# Designing a Binder for an EAL Domain-Containing Protein

The target is an EAL domain-containing protein from Thiolapillus sp.

Target sequence: MTRTAGAQIGCQRPSRFWGRAQFFTQSMNRELNRRQDLEIRLRQALQLEQFGLHYQPQLDLTTGELVSCEALIRWEVPGEGMISPDDFLPVAERSDLINTIGEWVIKEACRQRRKWKDQGFDLRVDINISGRQFFIMTCFPLSGVF

Starting minibinder, 63 residues: MVKVNILGLEFYFPDDAKEFDEPRPPLVFILRKEDGRKVRVELFFYKDENGKLRADYKETEID

In silico complex, binder last:
Amino acid sequence: MTRTAGAQIGCQRPSRFWGRAQFFTQSMNRELNRRQDLEIRLRQALQLEQFGLHYQPQLDLTTGELVSCEALIRWEVPGEGMISPDDFLPVAERSDLINTIGEWVIKEACRQRRKWKDQGFDLRVDINISGRQFFIMTCFPLSGVF
Amino acid sequence: MVKVNILGLEFYFPDDAKEFDEPRPPLVFILRKEDGRKVRVELFFYKDENGKLRADYKETEID
């Protein structure tokens, strides 16, 4: 995303919404500080095992069958609860973290699909990581072939 | 999101609060096993004593 970081601290851009850059500049400073804090914490989250996947079922409305599920990344921080992907994924996408997080998601989804397959259920798991190259396909057992 | 463990499968379902202010019919769907057998799952949503949305289910093997 090429959103200008023209939210330079102290740099004022004309605001056409309220006519004065002062409100815009203060809001941009708070947002920048939030993003920097999230990036630092994101770098540690994998090592601290703070990521998980929630699986949301997808039903074929014609047959009523559960045909697949979507793996949704979740970030839970002790003492703070769950941090919305809408808040942290844009930060990860702007850094080198999105590739590392994406790799973790794929591995974890494959592990879960193998567990379900061992239980006798062969469900397709769809992986959708916003703003990056999507790997949209059935998650295959890594131990079997790939 | 409501977490439900159905036959060992852990799923999360959307929990729109307004949809649960009134009695809600069960969500019914079919799970297909790898050997081709089908299980009809009937999922019931309810609020516990603390107002937290919960779910339970029953299953019926389809002949």

Every structure and every outcome below comes from a structure prediction model; no assay has measured any of it.

Trial 1. Q: The starting design is the first running best. On its strand 2, L9 packs against the target's W116 and F121. In a nearby loop, E34 forms a salt bridge with K117, pairs backbone to backbone with G120, and sits close to the like-charged D122. Could L9S plus E34I boost the avidity of the binder for the target?

A: No, the pair is predicted to reduce binding. S9 gains hydrogen bonds to W116 and Q119 but loses F121, while I34 keeps the G120 backbone pairing and rests on G120, F121 and D122. Elsewhere, F11 loses L66 and Y12 loses its hydrogen bond to H54. A plausible reason is that small, polar serine gives up greasy contact that leucine supplied. The starting design remains the running best.

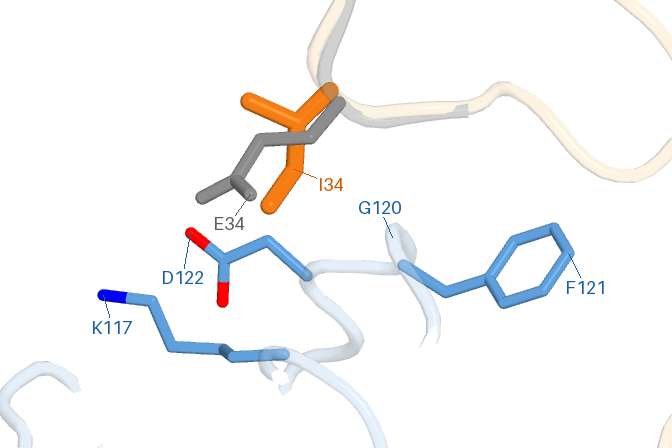
E34I in close-up, with the old side chain gray, the new one orange and the target's K117, G120, F121 and D122 blue. Throughout, dashed lines are the polar contacts of just the one model drawn; the text follows the consensus of the predictions, so the two can differ.

Trial 2. Q: L9 is mutated again, now alongside F29 on strand 3, which packs against the target's L59 and L66. What's the effect of L9Y with F29V on binding to the target?

A: Negative, and strongly so by prediction. The model no longer places the binder with any confidence, so there are no new contacts to read. Perhaps the bulkier, more polar tyrosine fits poorly, or the smaller valine fills too little space; the trial can't separate them. The running best is unchanged.

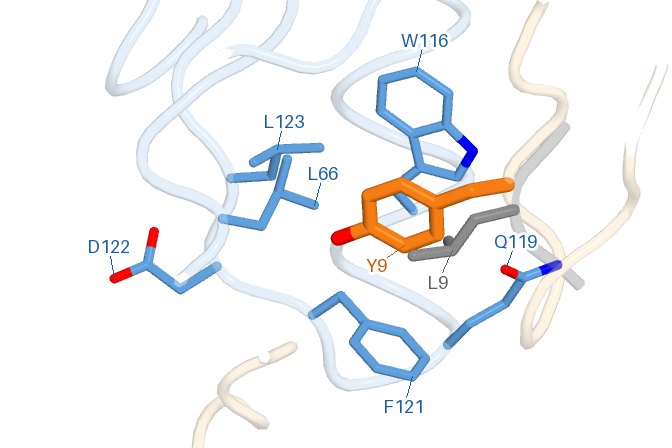
L9Y in close-up, with the target's L66, W116, Q119, F121, D122 and L123.

Trial 3. Q: F11, on strand 2, touches the target's P57, L66, W116 and L123, and F29 covers L59 and L66. True or false: F11Y with F29H would boost the binder's affinity for the target.

A: False; predicted affinity goes down, by a large margin. The modelled complex loses its definition. Both mutations add polarity where the old side chains meet mostly greasy residues, which may be the cost, though neither can be blamed alone. The starting design still leads.

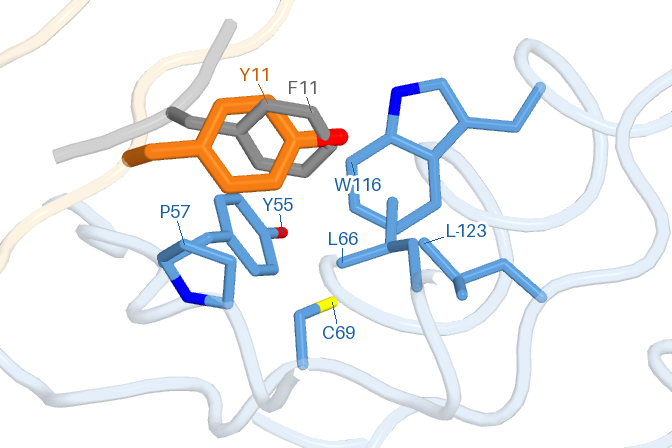
F11Y in close-up, with the target's Y55, P57, L66, C69, W116 and L123.

Trial 4. Q: Four mutations arrive together: Y12N, F13W, F29V and I30D. Y12 hydrogen-bonds to the target's H54, packs on it, and pairs with the Y55 backbone. F13 packs on P57, and F29 on L59 and L66. I30 pairs with the backbones of G64 and L66 and lies against E65. In terms of binding, is this variant an improvement or a regression over the running best?

A: A regression, and a large one in the predictions. No trustworthy arrangement at the interface survives. One likely contributor is I30D, which brings a negative charge to a position beside the negative E65. The running best stays put.

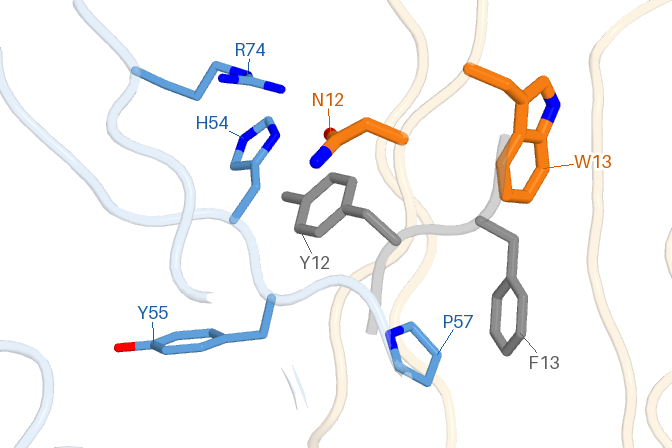
Y12N and F13W in close-up, the variant laid onto the earlier design's pose, with the target's H54, Y55, P57 and R74.

Trial 5. Q: The same two strands are tested with a different pair. Y12 holds H54 and the Y55 backbone, while I30 sits by E65. Is Y12L with I30R likely to strengthen binding?

A: No, the prediction is that it weakens it, and severely. The model cannot settle on a binding mode. Arginine's charge could in principle suit E65, yet that doesn't rescue the pair; leucine's inability to hydrogen-bond through its side chain is a possible reason. The starting design is kept.

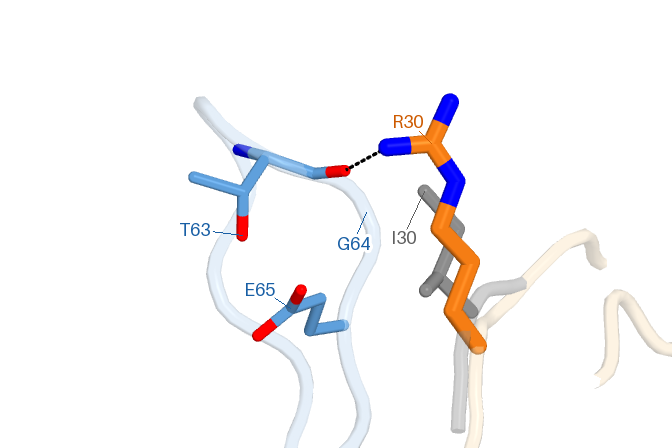
I30R in close-up, with the target's T63, G64 and E65.

Trial 6. Q: F13 packs on the target's P57, and E34 holds K117 by a salt bridge while pairing with the G120 backbone. Could F13Y plus E34Y boost the avidity of the binder for the target?

A: No, predicted binding falls, by a lot. The modelled binder shifts. Y34 touches K117, F121 and D122 and keeps the G120 pairing, but Y13 has no lasting contact. L9 leaves F121 for Y55 and C69, and F11 loses L66 and L123. The losses in the greasy core may outweigh what Y34 gains. The running best is unaltered.

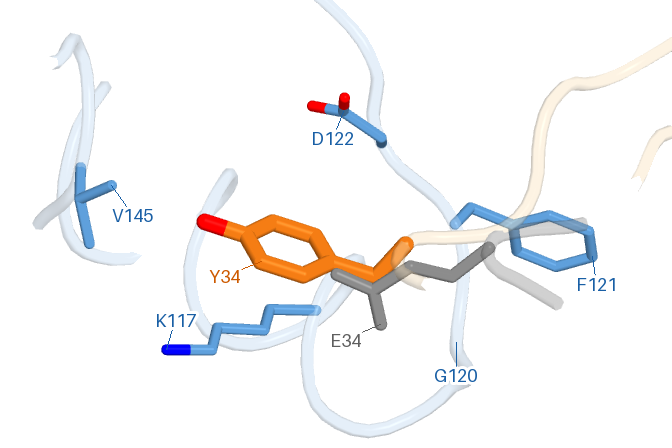
E34Y in close-up, with the target's K117, G120, F121, D122 and V145.

Trial 7. Q: Next come Y12N, L31I, R32K and K33N. Y12 contacts H54 and Y55; on strand 3, L31 packs on L66 and F121, R32 forms a salt bridge with E65, and K33 lies along F121. What's the effect on binding to the target?

A: Neutral, as predicted, but the binder is modelled in a different place. N12 now hydrogen-bonds to N128 and pairs with the backbones of I127 and I129. I31 meets C110 and F146, K32 packs on V145 and pairs with the F146 backbone, and N33 touches nothing steadily. The result therefore says little about the original site. With no gain, the starting design stays the running best.

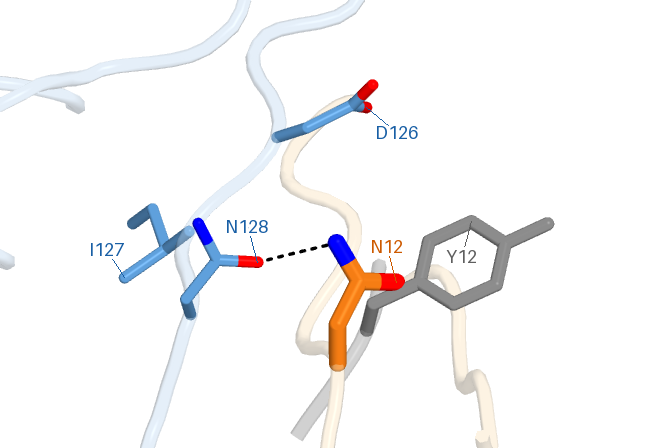
Y12N in close-up, the old binder laid onto the new pose, with the target's D126, I127 and N128.

Trial 8. Q: K33 packs along the target's F121, and K38, on strand 4, forms a salt bridge with E65. True or false: K33M with K38H would boost the binder's affinity for the target.

A: False; affinity goes down sharply in the predictions. The interface can no longer be modelled reliably. Histidine is usually less positively charged than lysine, so a weaker attraction to E65 is one possible cause, but the K33M change is tangled up with it. Nothing is carried forward.

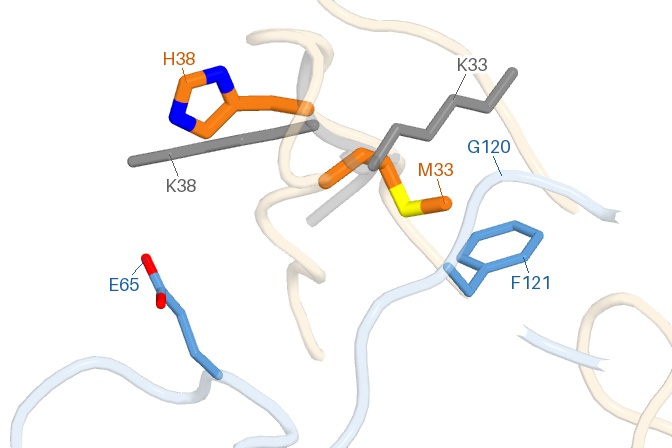
K33M and K38H in close-up, the variant laid onto the earlier design's pose, with the target's E65, G120 and F121.

Trial 9. Q: Y12 packs on and hydrogen-bonds to H54, and R32 pairs its charge with E65. In terms of binding, is the Y12Q, R32Y variant an improvement or a regression over the running best?

A: A regression, predicted to be large, with no dependable pose. Glutamine is polar but has no aromatic ring, and tyrosine at 32 lacks the positive charge that answers E65. Either loss could matter. The running best holds.

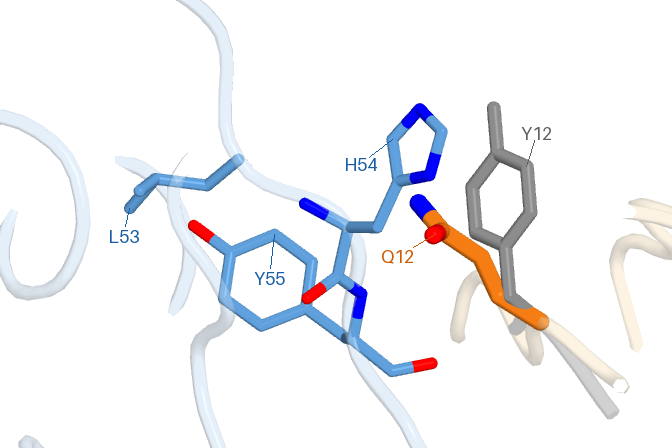
Y12Q in close-up, the variant laid onto the earlier design's pose, with the target's L53, H54 and Y55.

Trial 10. Q: L9 packs on W116 and F121, and L31 on L66 and F121, so both meet the greasy part of the target. Is L9K with L31K likely to strengthen binding?

A: No, it is expected to weaken it, and heavily. The predicted complex falls apart. The likely reason is that two charged lysines replace two greasy leucines in a largely nonpolar patch. The starting design remains in front.

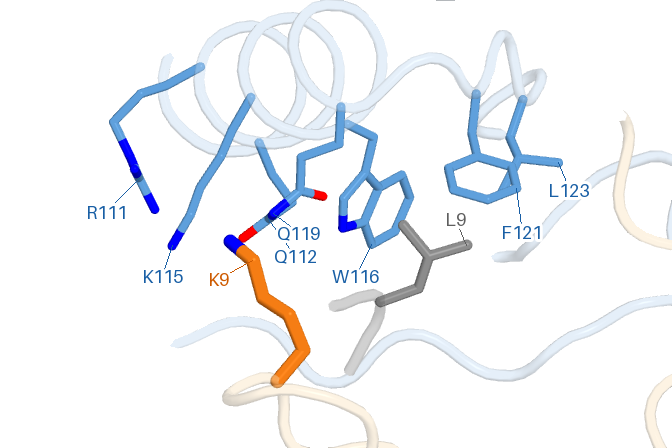
L9K in close-up, the variant laid onto the earlier design's pose, with the target's R111, Q112, K115, W116, Q119, F121 and L123.

Trial 11. Q: Position 9 now receives a large aromatic residue in place of the leucine on W116 and F121, while F13 gives up its place on P57 to an acid. Could L9W plus F13E boost the avidity of the binder for the target?

A: No, the pair is predicted to lower it, again by a wide margin. The model finds no convincing placement. Tryptophan may be too large for the space leucine fills, and E13 swaps a greasy ring for a charge; the trial leaves their shares open. The running best is retained.

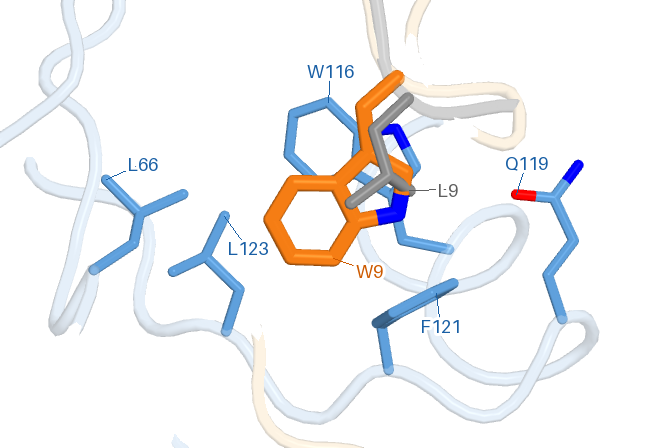
L9W in close-up, with the target's L66, W116, Q119, F121 and L123.

Trial 12. Q: Consider G8S, Y12F, P14A and F29Y together. G8 only grazes W116 and Q119, Y12 bonds with H54 and Y55, P14 packs on Q56, and F29 covers L59 and L66. What's the effect on binding to the target?

A: Negative, with a large predicted drop and no clear bound structure. Phenylalanine at 12 keeps the ring but lacks the hydroxyl, so losing a side-chain hydrogen bond is one candidate among four mutations. The starting design is still the one to beat.

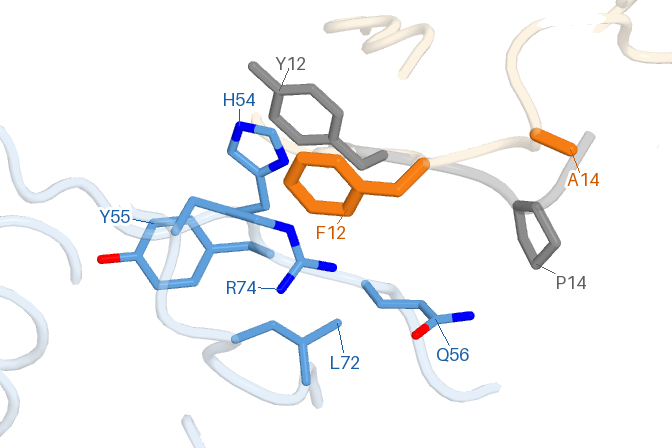
Y12F and P14A in close-up, the variant laid onto the earlier design's pose, with the target's H54, Y55, Q56, L72 and R74.

Trial 13. Q: G8, in a loop, brushes W116 and Q119, while I30 pairs with the G64 and L66 backbones and packs on E65. True or false: G8K with I30V would boost the binder's affinity for the target.

A: False; affinity goes down, far down by prediction, and the pose becomes uncertain. I30V is a modest trim, so the long, charged lysine in place of glycine is perhaps the more disruptive change, though this isn't isolated. The running best carries on.

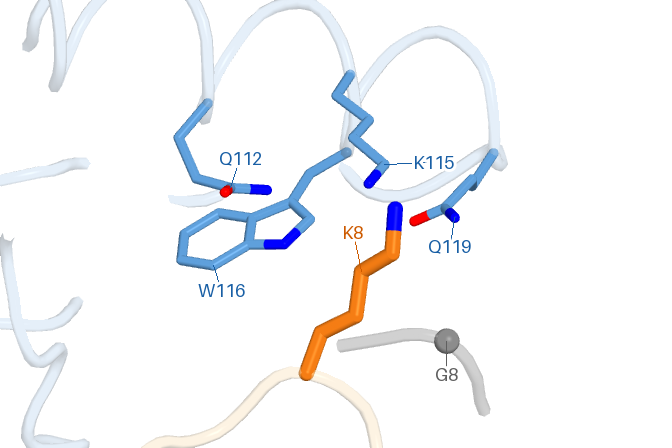
G8K in close-up, the variant laid onto the earlier design's pose, with the target's Q112, K115, W116 and Q119.

Trial 14. Q: The next pair is Y12F and L31I. Y12 hydrogen-bonds to H54, and L31 packs on L66 and F121. In terms of binding, is this variant an improvement or a regression over the running best?

A: A regression, and a large one as modelled, with no credible interface left. The missing tyrosine hydroxyl may contribute, as may the changed shape at 31. So big a fall from such small changes isn't fully explained. The starting design stays.

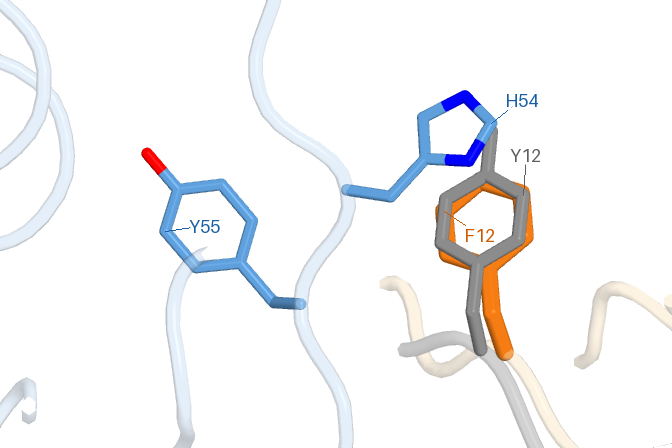
Y12F in close-up, with the target's H54 and Y55.

Trial 15. Q: L27, on strand 3, barely reaches the target's L59, and K33 packs on F121. Is L27P with K33A likely to strengthen binding?

A: No, the prediction is a weaker complex, by a large amount. Yet A33 still touches F121, and L9 gains L123 as F11 loses it; P27 makes no steady contact. Since the contacts change little, they don't account for the size of the drop. Proline commonly disrupts strands, which may be the hidden cost. The running best doesn't move.

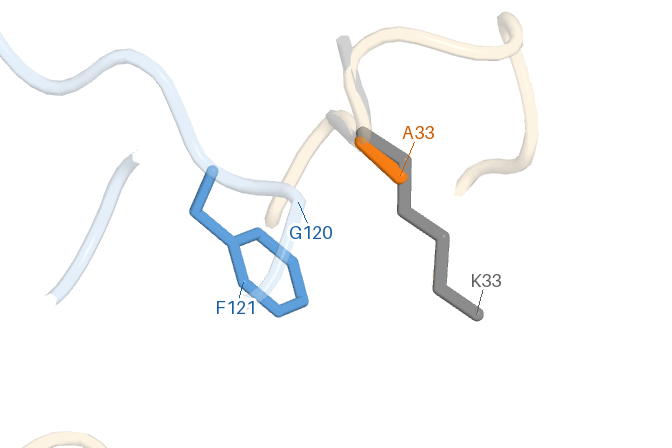
K33A in close-up, with the target's G120 and F121.

Trial 16. Q: L9Y, Y12L, L27M and E34K are combined. The old residues pack on W116 and F121 (L9), bond with H54 and Y55 (Y12), graze L59 (L27), and form a salt bridge with K117 (E34). Could this boost the avidity of the binder for the target?

A: No, binding is predicted to drop, and greatly. The model offers no settled pose. E34K puts a positive charge where the old acid met the positive K117, a probable source of repulsion, but three other mutations share the result. The starting design is kept once more.

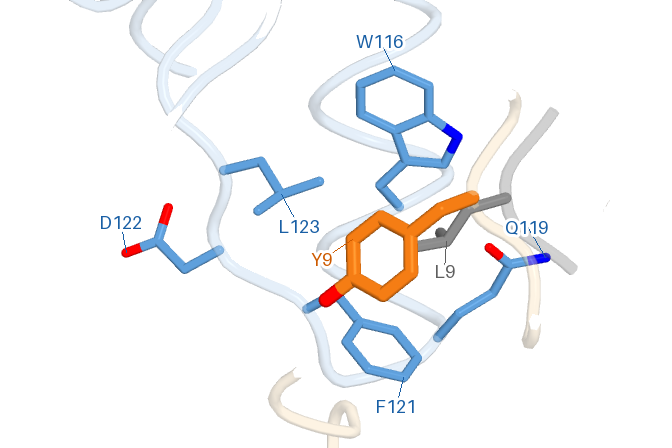
L9Y in close-up, the variant laid onto the earlier design's pose, with the target's W116, Q119, F121, D122 and L123.

Trial 17. Q: L9 packs on W116 and F121, Y12 on H54, F13 on P57, and R32 forms a salt bridge with E65. What's the effect of L9H, Y12D, F13Y and R32K on binding to the target?

A: Negative, with a large predicted loss and no reliable complex. R32K at least preserves the positive charge, so the added polarity at 9, 12 and 13 is the likelier trouble, without a way to rank the three. The running best is the same as before.

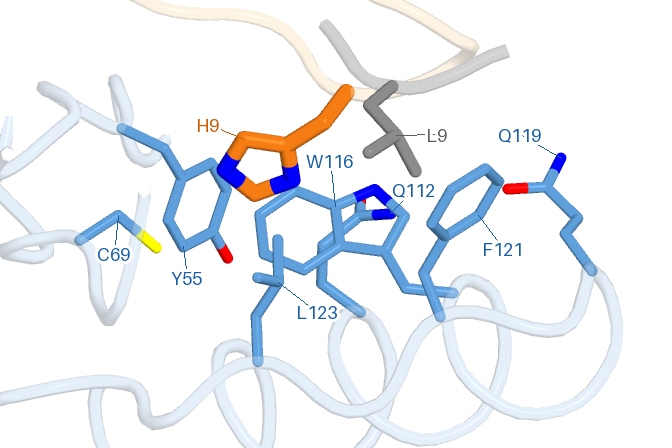
L9H in close-up, the variant laid onto the earlier design's pose, with the target's Y55, C69, Q112, W116, Q119, F121 and L123.

Trial 18. Q: F11 touches P57, L66, W116 and L123, while K52, on strand 5, has no steady contact with the target. True or false: F11L with K52E would boost the binder's affinity for the target.

A: True, predicted affinity goes up. L11 keeps P57 and W116 but drops L66 and L123; E52 still touches nothing steadily. M1 now packs on Q56, and E34 on G120. Leucine stays greasy while being smaller, which may ease the fit, though K52E could also contribute. This variant becomes the new running best.

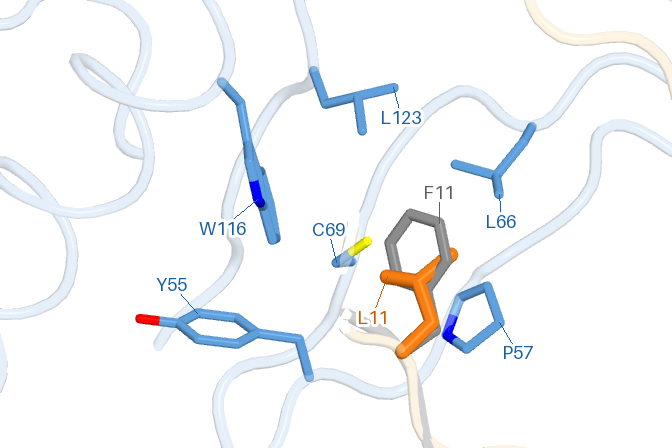
F11L in close-up, with the target's Y55, P57, L66, C69, W116 and L123.

Trial 19. Q: Built on that new design, A17G, F20Y, E34I and K38R come together. A17 and F20 lie in loops and have no steady contact with the target, E34 forms a salt bridge with K117 beside D122, and K38 forms one with E65. In terms of binding, is this variant an improvement or a regression over the running best?

A: An improvement, by prediction. I34 packs on K117, G120, F121 and D122 and keeps its backbone pairing with G120, while R38 merely grazes E65. Trading the acid for a greasy residue may help by removing the like charge near D122, but the other three mutations aren't ruled out. This variant takes over as the running best.

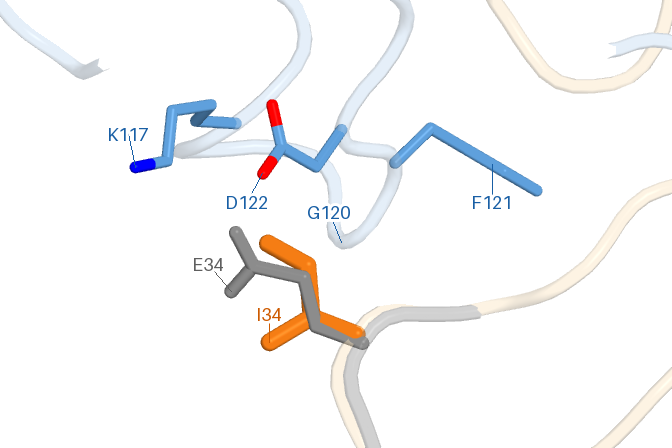
E34I in close-up, with the target's K117, G120, F121 and D122.

The last variant is the overall best, and it is predicted to bind far better than the starting design. It carries F11L, A17G, F20Y, E34I, K38R and K52E.

Final design: MVKVNILGLELYFPDDGKEYDEPRPPLVFILRKIDGRRVRVELFFYKDENGELRADYKETEID

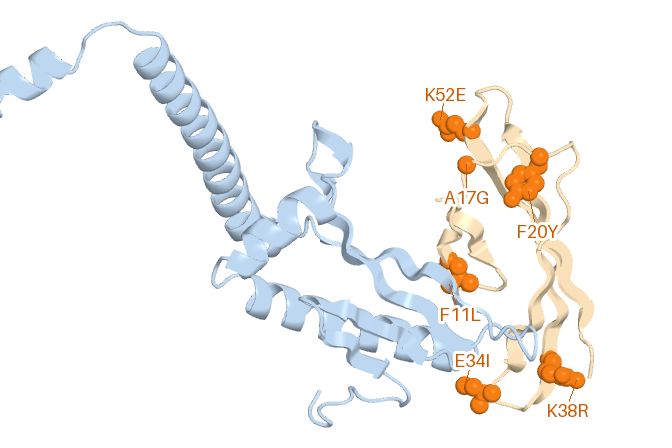
The whole final complex, target pale blue and binder pale orange, with the side chains that differ from the start as orange spheres.

What does this target want from a binder? The predictions favor a greasy core on strands 2 and 3. Leucine at 9 and 31 covers the target's W116, F121 and L66; F13 sits on P57, and F29 on L59 and L66. Position 11 also seems to want a greasy residue, and leucine appears to suit it better than phenylalanine, with the doubt that K52E came along. At 9, serine, tyrosine, lysine, tryptophan and histidine all appear only in losing combinations.

Around that core, Y12 looks worth keeping for H54 and Y55: no substitute tried there improves the prediction, and the one that holds level is modelled at a different site. I30 pairs with the backbones of G64 and L66, and R32 supplies a positive charge for E65. At 34, isoleucine fits the winning design, though it also appears in a losing one beside L9S; tyrosine and lysine appear only in losses.

The predictions advise against putting charge or extra polarity into the greasy core, adding bulk at 9, or placing an acid near E65. Because every trial combines mutations, these are leanings rather than proven rules for single positions.